Mutations in a nanobody against a bacterial integrase

The target was a bacterial integrase, possibly a single domain of it: MLTSKDISDAKKRLNKPEGHHEHDDCIRIAYEWLDAQTITKSIGSRQYALKHMIERWAGRYVSQSDVEVAAELHPCIRGKYPFFNISSRLTEPSTTRLEAIGQAMTHHNRESHQTKDYSRHEDTAR

The starting nanobody, numbered sequentially like the target, was: QVQLVESGGGLVQAEGSLRLSCLVSGDIVSISHMGWYRQAPGKQREFVARIRASGNTLYADSVRGRFTISKDNSKKTLYLQMGSLQPEDTAVYYCRLQSDDAYWGQGTQVTVSS

Predicted complex (target, then binder):
């Protein structure tokens, strides 16, 4: 679990004072989503609605700025939103990643979540 | 082409320990996770443990608390530290690298005698 100190330090490194952050859990959610992905050598050029996919999966609003902080914290993610070194064959993360994240599943976003939007599924590919 | 070579298997007495290694070679263009699987004679291959590039781990219930998965990126090596071994842990252990495709090693035999 990312600590509040880790998150605060990452925000300082990014130095984007205009960034919108509702809760540290939104950053933790984005981190867990990114951590489920296949890491590639090259930064991809395919444009996804990443924040929307993340917030639907987790049932919680997540900003672009939350994703940027999460990417900064991740030891293997490189690039700039929405272009990261993740495979275009997106992996649906297991919801077990959300069990310790208090803000997950608190918004209506989950109703729009579609497993068919993902090429791979962590629950079946473990 | 990615290749995986397991080593460290052998014969050990119950309650003993072994450390398995998996050396990765070749050009890795993508990676989701690496893991260990095992297959006992006459049984289906089963999941043991996996570790993601980030270090996030997952274990099968049957090995949780006894086995530890780890990696050394500088040596391109995956490890499985197996403790408190029991005869039911007897199997061929396979290393797996999951990218967009899956790559498997040839396996290493672990035999636990009572």
């Amino acid at each position: 679990m990312l600590t509040s100190k880790d998150i605060s330090d990452a925000k300082k490194r990014l130095n984007k004072p205009e960034g919108h952050h509702e809760h540290d859990d939104c950053i933790r959610i984005a981190y867990e989503w990114l951590d489920a992905q296949t890491i590639t050598k090259s930064i991809g050029s395919r444009q996804y609605a990443l924040k929307h996919m993340i917030e639907r999966w987790a049932g919680r609003y997540v900003s672009q700025s939350d994703v940027e902080v999460a990417a900064e914290l991740h030891p293997c993610i490189r690039g700039k939103y929405p272009f990261f070194n993740i495979s275009s064959r997106l992996t649906e993360p297991s919801t077990t990643r959300l069990e310790a994240i208090g803000q997950a599943m608190t918004h209506h976003n989950r109703e729009s979540h579609q497993t068919k939007d993902y090429s791979r599924h962590e629950d079946t590919a473990r | 082409q990615v290749q995986l070579v397991e080593s460290g298997g052998g014969l050990v007495q119950a309650e003993g320990s072994l450390r398995l290694s998996c050396l990765v070679s070749g050009d890795i263009v993508s990676i989701s996770h690496m893991g260990w699987y095992r297959q006992a004679p006459g049984k289906q291959r089963e999941f043991v443990a996996r570790i993601r590039a980030s270090g996030n781990t997952l274990y099968a219930d049957s090995v949780r608390g006894r086995f530890t998965i780890s990696k050394d990126n500088s040596k391109k090596t995956l490890y499985l530290q197996m403790g408190s071994l029991q005869p039911e842990d007897t199997a061929v252990y396979y290393c797996r690298l999951q990218s967009d495709d899956a790559y498997w090693g040839q396996g290493t035999q672990v035999t636990v005698s009572s």

All structures and changes in binding described here came from computation, not from measurement.

The first mutant, Asn56Val/Gln98Glu/Asp100Leu, ranked far worse than the starting design and could not be placed reliably on the target. In CDR3, Asp100 had hydrogen-bonded to target Ser87 and, through backbone, to Arg89 and Arg120, while Gln98 had rested against Arg120. Leucine probably suited this polar, positive patch poorly. Asn56 in CDR2 had only grazed target Asp35.

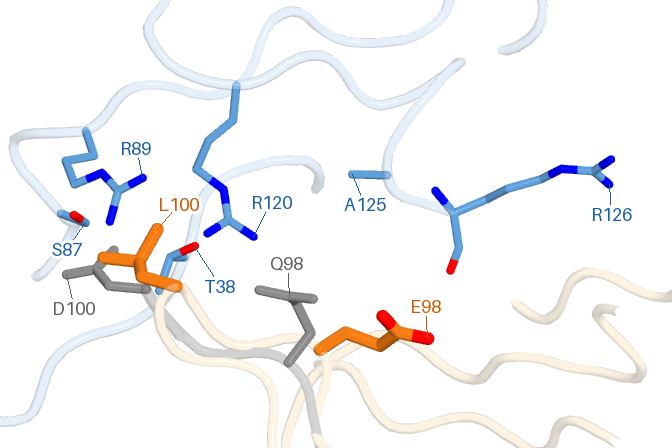
Asp100Leu and Gln98Glu overlaid on the earlier pose near target Ser87, Arg89 and Arg120, with old side chains gray, new ones orange and target residues blue. These views use one predicted model apiece and draw its polar contacts as dashes; the text goes by what most predictions agree on, which may be fewer bonds.

Met34Leu/Arg52Lys/Ser99Val also ranked far worse, with no dependable binding geometry. Arg52 in CDR2 had hydrogen-bonded to the backbone of target Asp35 and Ala36 and formed a salt bridge with Glu122, a network that lysine might not reproduce. Ser99 in CDR3 had made a backbone hydrogen bond to target Arg120, and Met34 in CDR1 had no steady contact.

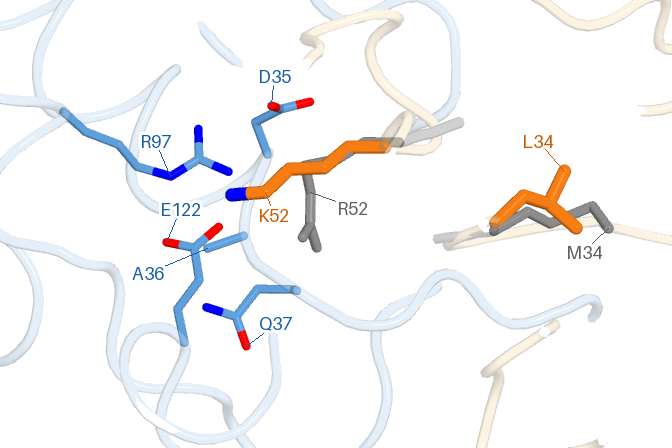
Arg52Lys and Met34Leu overlaid on the earlier pose near target Asp35, Ala36 and Glu122.

With Arg52Ile/Gln98Trp/Asp100Gln, the modelled interaction became much weaker and the pose uncertain. Isoleucine offered no side-chain hydrogen bond to target Asp35 or Ala36. Beside target Arg120, tryptophan added bulk and glutamine removed a negative charge. Any of these could have been responsible.

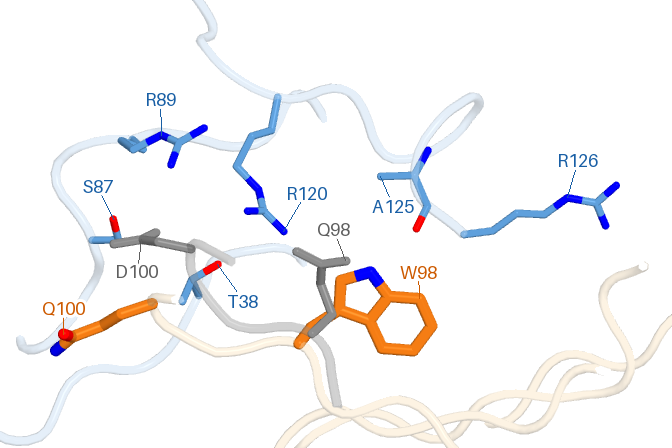
Asp100Gln and Gln98Trp overlaid on the earlier pose near target Ser87, Arg89 and Arg120.

Ile31Ala/Ser99Arg ranked far below the starting design and yielded no trustworthy complex. Ile31 in CDR1 had shared a backbone hydrogen bond with target Ile39. Alanine could keep such a bond but offered less hydrophobic surface, and the new arginine may have been repelled by target Arg120.

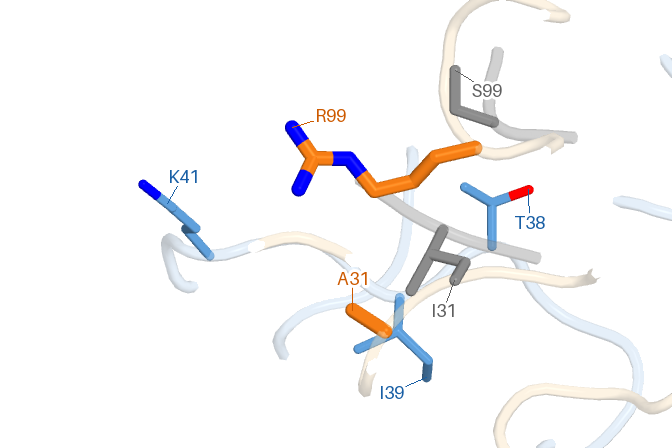
Ser99Arg and Ile31Ala overlaid on the earlier pose, with target Thr38, Ile39 and Lys41.

Ile31Leu/Arg52Thr/Asp100Glu ranked better and became the working design. In a shifted pose, Leu31 lay against target Ile39 and Lys41, replacing the backbone bond. Thr52 hydrogen-bonded to target Asp35, giving up the Glu122 salt bridge but also the like-charge approach to Arg97. Glu100 kept the hydrogen bonds of the aspartate and added a salt bridge to target Arg120, plausibly through its longer reach. Binder His33 gained a hydrogen bond to the backbone of target Gln37, while Val29, Ser30 and Ser32 in CDR1 lost contacts. No single mutation could be credited.

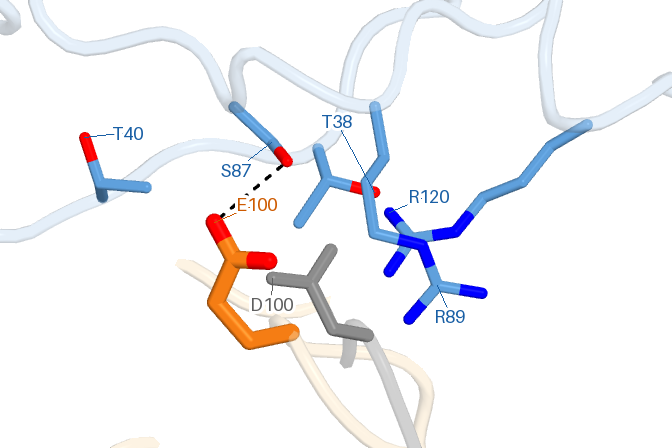
Asp100Glu with target Ser87, Arg89 and Arg120.

Against this design, Ala53Gly/Ser54Asp/Gln98Asn ranked far worse, and its position on the target was unresolved. Ser54 in CDR2 had hydrogen-bonded to target Asp35 and nestled against His74 and Pro75, so an aspartate there would probably set two carboxylates against each other. Binder Ala53 and Gln98 had made only marginal contacts.

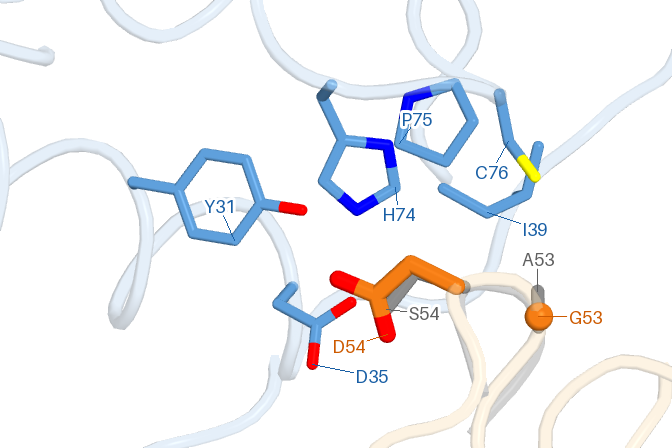
Ser54Asp and Ala53Gly overlaid on the earlier pose near target Asp35, His74, Pro75 and Cys76.

His33Asn/Asn56Ser/Ala102Asp strengthened the modelled interaction, and all three mutations were carried forward. Asp102 in CDR3 formed a salt bridge with target Arg120 where alanine had no steady contact, although binder Glu100 lost its own bridge to that arginine. Asn33 gave up the hydrogen bond to target Gln37, and Ser56, like the asparagine before it, only brushed target Asp35. In CDR1, Asp27 paired with target Lys41 and Val29 met Thr40 and Lys41, while Leu31 lost its packing. The new charge pairs may have outweighed the losses.

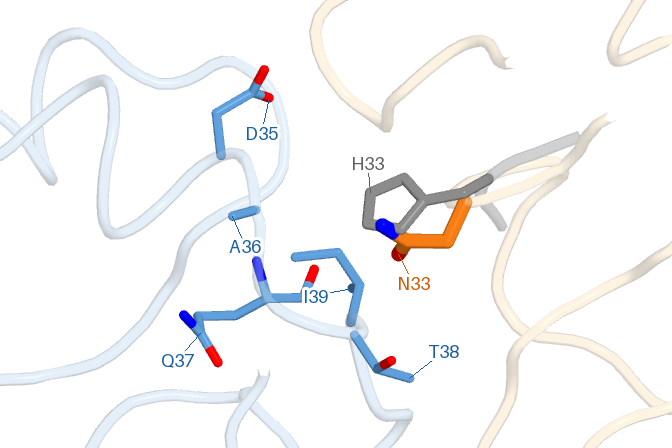
His33Asn with target Asp35, Ala36, Gln37 and Thr38.

Arg50Lys/Ser99Asp ranked worse than the working design. Like the arginine, Lys50 in CDR2 bridged to target Glu122 while sitting near the positive Arg97, and Asp99 kept the backbone bond to target Arg120. The losses lay elsewhere: binder Asp102 no longer paired with Arg120, and binder Leu58 and Asp61 left target Thr124 and Ala125. The extra carboxylate may have disturbed the existing charge pairing.

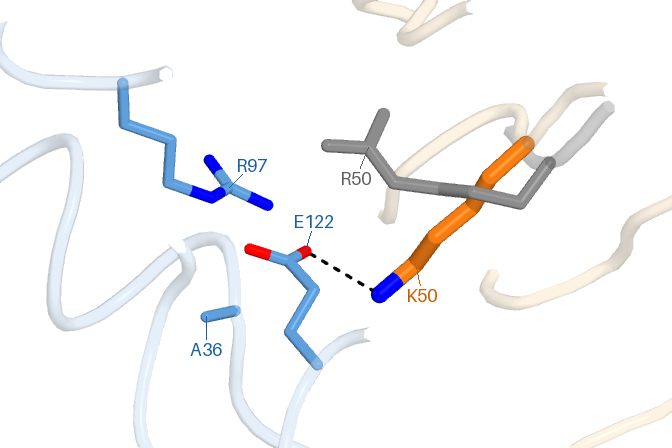
Arg50Lys with target Ala36, Arg97 and Glu122.

For Arg50Lys/Ser54Thr, the modelled interaction was much weaker and no pose was well supported. Because Lys50 had allowed a defined complex in the preceding mutant, Thr54 was the likelier cause of that loss. Threonine retains a hydroxyl for target Asp35, but its methyl group may have crowded His74 and Pro75.

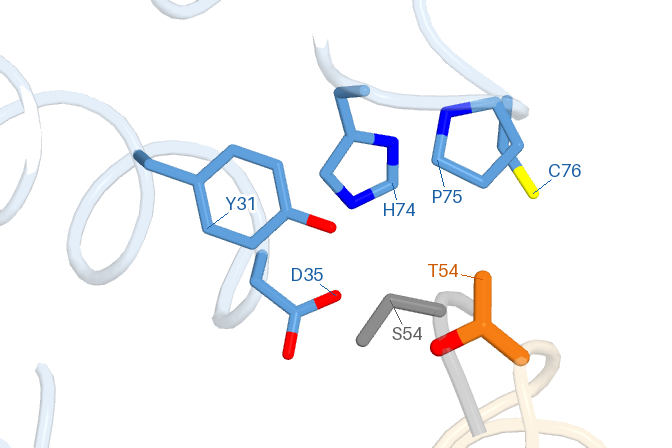
Ser54Thr with target Asp35, His74 and Pro75.

Ala53Asn/Ser99Trp/Asp102Trp ranked worse. Asn53 stayed against target Cys76, but the pose shifted. Trp99 traded the backbone bond to target Arg120 for packing along Ile39, Thr40 and Lys41. Trp102 hydrogen-bonded to target Thr38 and leaned on Arg120 and Arg126 without a salt bridge. Binder Asp27 and Val29 also lost their contacts. The added aromatic surface apparently did not compensate for the lost polar interactions.

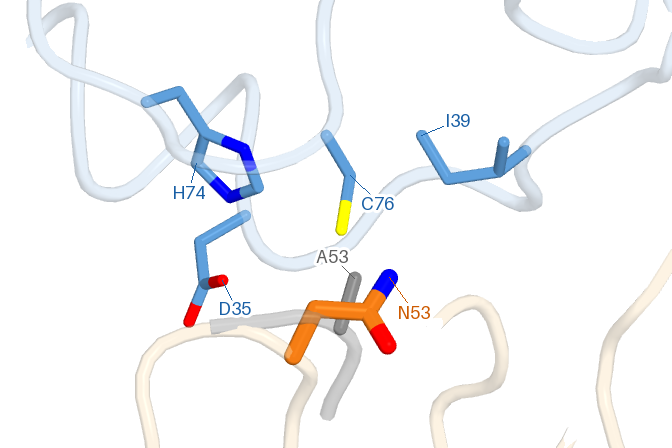
Ala53Asn with target Asp35, Ile39, His74 and Cys76.

Arg50Lys/Ser54Asp/Leu58Val fell far down the ranking, with no credible placement. Asp54 again put a negative charge where serine had hydrogen-bonded to target Asp35. Shortening Leu58 in CDR2 may also have removed its contact with target Thr124, and the binder's link to target Glu122 again depended on lysine.

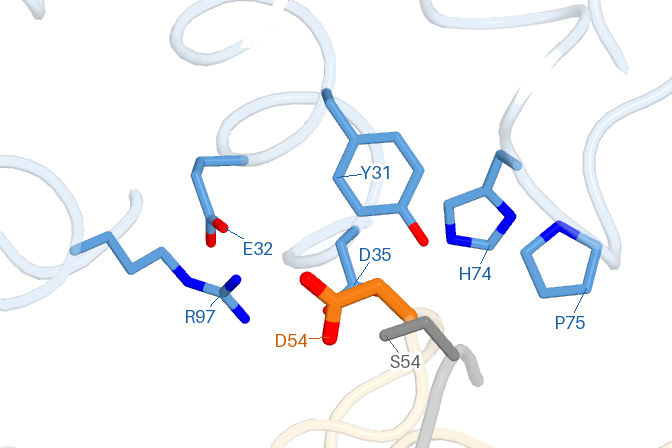
Ser54Asp overlaid on the earlier pose near target Glu32, Asp35, His74 and Pro75.

Ser99Glu/Asp101Glu made the modelled interaction much weaker. Glu99 kept the backbone bond to target Arg120, and Glu101 remained at the fringe of that residue, so the contacts did not explain the drop. Neither mutation created a salt bridge, suggesting that more acid in CDR3 was not useful in itself.

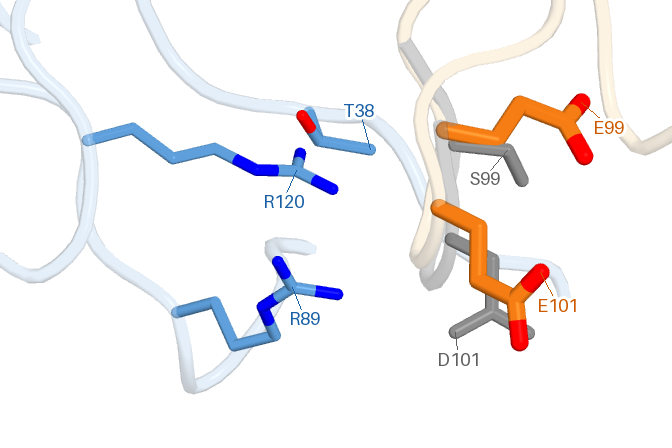
Ser99Glu and Asp101Glu with target Thr38, Arg89 and Arg120.

Val29Pro/Arg96Leu/Glu100Gln ranked far worse and left the binding mode undefined. Val29 had lain against target Thr40 and Lys41, and proline may have distorted CDR1. Glu100 had made backbone hydrogen bonds with target Arg89 and Arg120, and glutamine removed the charge complementing them. Binder Arg96 had scarcely reached target Asp123.

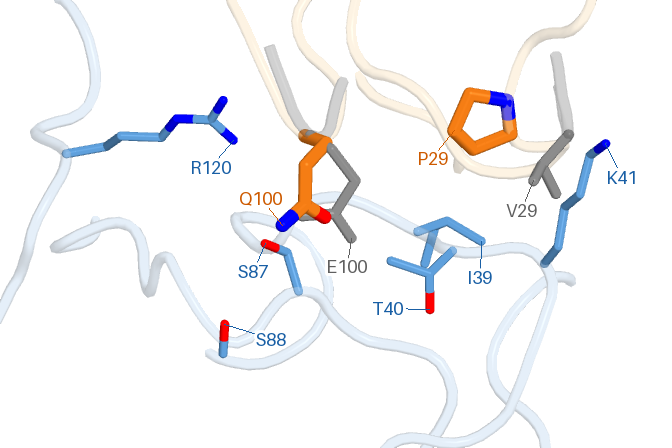
Glu100Gln and Val29Pro overlaid on the earlier pose near target Thr40, Lys41, Ser87 and Arg120.

A much weaker modelled interaction, without a reliable pose, followed from Asp27Gln/Ser54Asp/Asp102Gln. The glutamines neutralized the salt-bridge partners of target Lys41 and Arg120, while Asp54 brought a like charge toward target Asp35. All three mutations plausibly worked against the target's charge pattern.

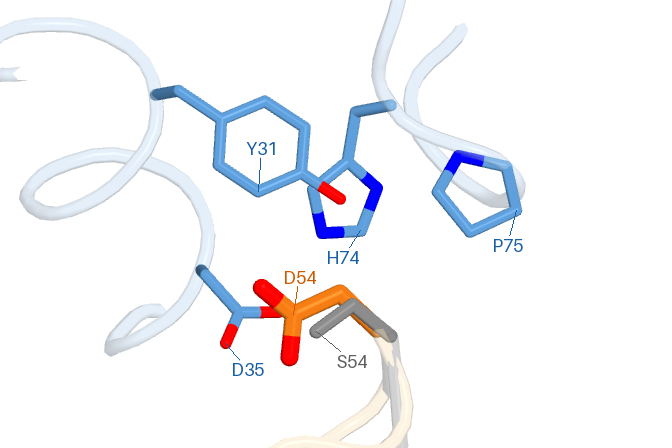
Ser54Asp overlaid on the earlier pose near target Tyr31, Asp35, His74 and Pro75.

Asp27Ser/Arg96Glu/Ser99Asn ranked far worse. Ser27 lost the bridge to target Lys41, while Asn99 retained the backbone bond to target Arg120. Binder Glu96 and Asp102 gained salt bridges to target Arg126 and Arg89, respectively, but binder Tyr37, Ala53 and Leu58 lost their packing against target Asp123, Cys76 and Thr124. New charge pairs seemed unable to make up for a looser fit.

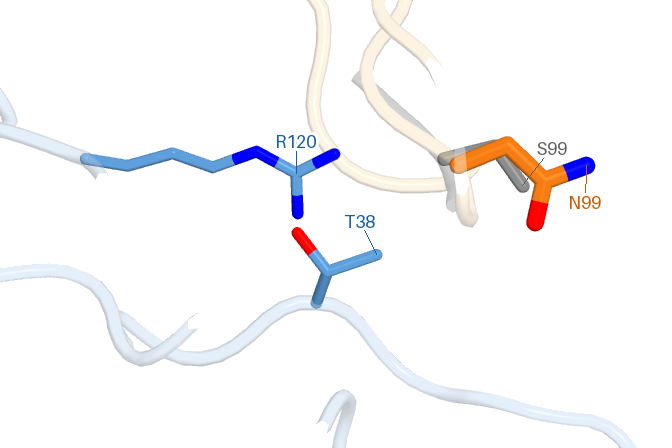
Ser99Asn with target Thr38 and Arg120.

Asp27Leu/Ser54Asp likewise ranked far worse and could not be positioned with confidence. Leucine could not form the salt bridge to target Lys41, and aspartate replaced the hydroxyl that had bonded to target Asp35. Every mutant carrying Asp54 had lost a defined pose, which implicated that residue, although it was never tested alone.

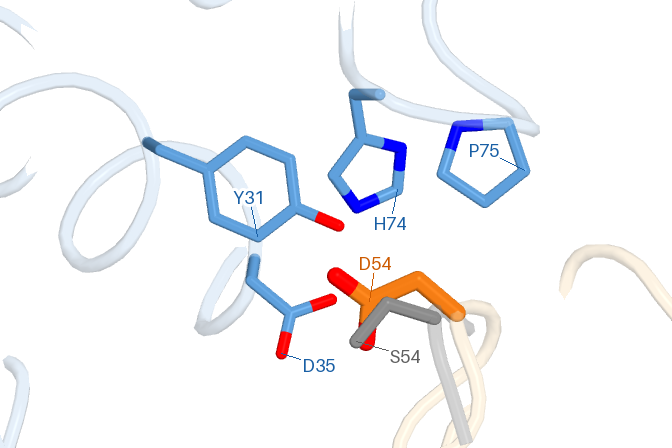
Ser54Asp overlaid on the earlier pose beside target Asp35, His74 and Pro75.

The modelled interaction weakened greatly with Ser32Arg/Ser54Gly/Asp102Asn. In a shifted pose, Arg32 in CDR1 gained packing and a hydrogen bond to the backbone of target Ile39. Gly54, however, kept only the backbone bond to target Asp35, losing the side-chain bond and the contacts with His74 and Pro75. Asn102 lost the bridge to target Arg120, and binder Asp27 and Val29 disengaged. Both the serine hydroxyl and the aspartate charge may have mattered.

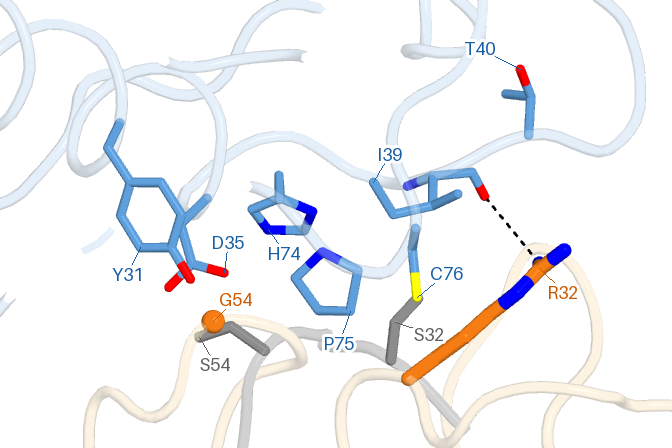
Ser54Gly and Ser32Arg with target Asp35, Ile39, His74 and Pro75.

Tyr59Glu/Ser99Ala ranked better and became the working design. Ala99 preserved the backbone bond to target Arg120, showing that this bond needed no serine hydroxyl. Glu59 in CDR2, like the tyrosine, only skimmed target Ala125. Binder Leu31 and Leu58 gained packing against target Lys41 and Ala125, respectively, whereas binder Asp27 and Val29 lost their contacts. These exchanges did not clearly explain the gain.

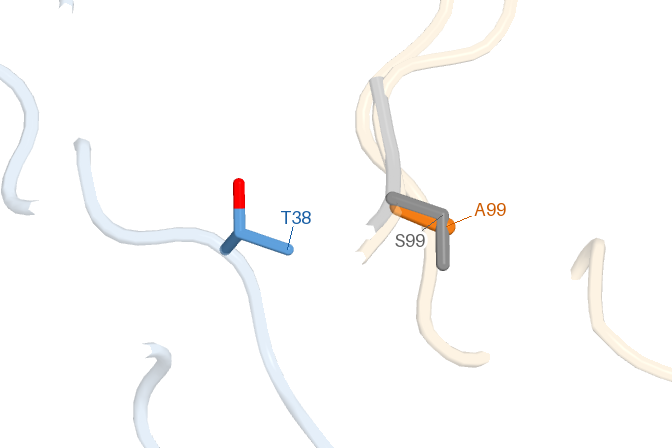
Ser99Ala with target Thr38.

Arg50Pro/Leu58Ala/Asp101Ser ranked far worse than that design, with no convincing pose. Proline removed the charge that had paired with target Glu122 and may have disrupted the strand leading into the CDR2 loop. Alanine offered less surface to target Ala125 than leucine had. Binder Asp101 had been only peripheral to target Arg89 and Arg120.

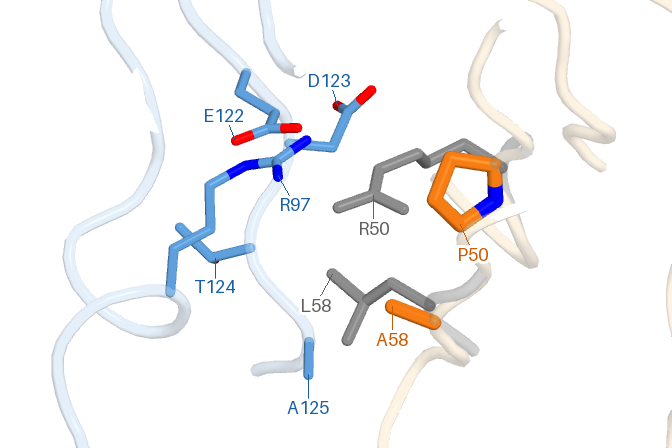
Arg50Pro and Leu58Ala overlaid on the earlier pose near target Arg97, Glu122 and Ala125.

The best design overall carried Ile31Leu/His33Asn/Arg52Thr/Asn56Ser/Tyr59Glu/Ser99Ala/Asp100Glu/Ala102Asp. It ranked far better than the start and had a confidently predicted interface. Its sequence was: QVQLVESGGGLVQAEGSLRLSCLVSGDIVSLSNMGWYRQAPGKQREFVARITASGSTLEADSVRGRFTISKDNSKKTLYLQMGSLQPEDTAVYYCRLQAEDDYWGQGTQVTVSS

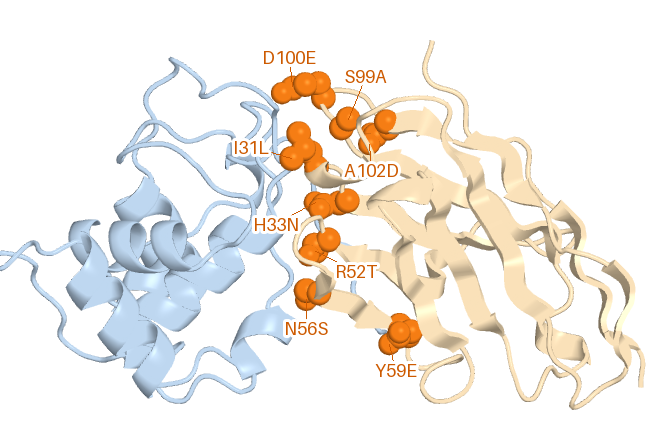
The final complex, with the target pale blue, the nanobody pale orange and side chains that differ from the start as orange spheres.

The predictions favored small hydroxyl side chains facing target Asp35, supplied by binder Thr52 and Ser54, with the serine also fitting against target Pro75. At the basic patch around target Arg89 and Arg120, they favored acids at particular CDR3 positions: Glu100 hydrogen-bonded to both arginines through backbone and to Ser87, and Asp102 formed a salt bridge with Arg120. Position 99 contributed through its backbone and appeared to suit a small, neutral residue.

Around these sites, the favored design placed hydrophobic Leu31 against target Ile39 and Lys41, polar Asn33 at the backbone of target Gln37, and basic Arg50 opposite target Glu122. Binder Tyr37, Phe47, Leu58 and Asp61 held the target's tail from Asp123 to Ala125, largely through aromatic and aliphatic packing. The salt bridge from binder Asp27 appeared dispensable, since the final design lacked it.

The predictions disfavored replacing binder Ser54, especially with an acid, as well as larger side chains at 99, loss of negative charge at 100 or 102, and replacement of Arg50 or shortening of Leu58. Because every mutant combined several mutations, these preferences remained inferences from recurring patterns.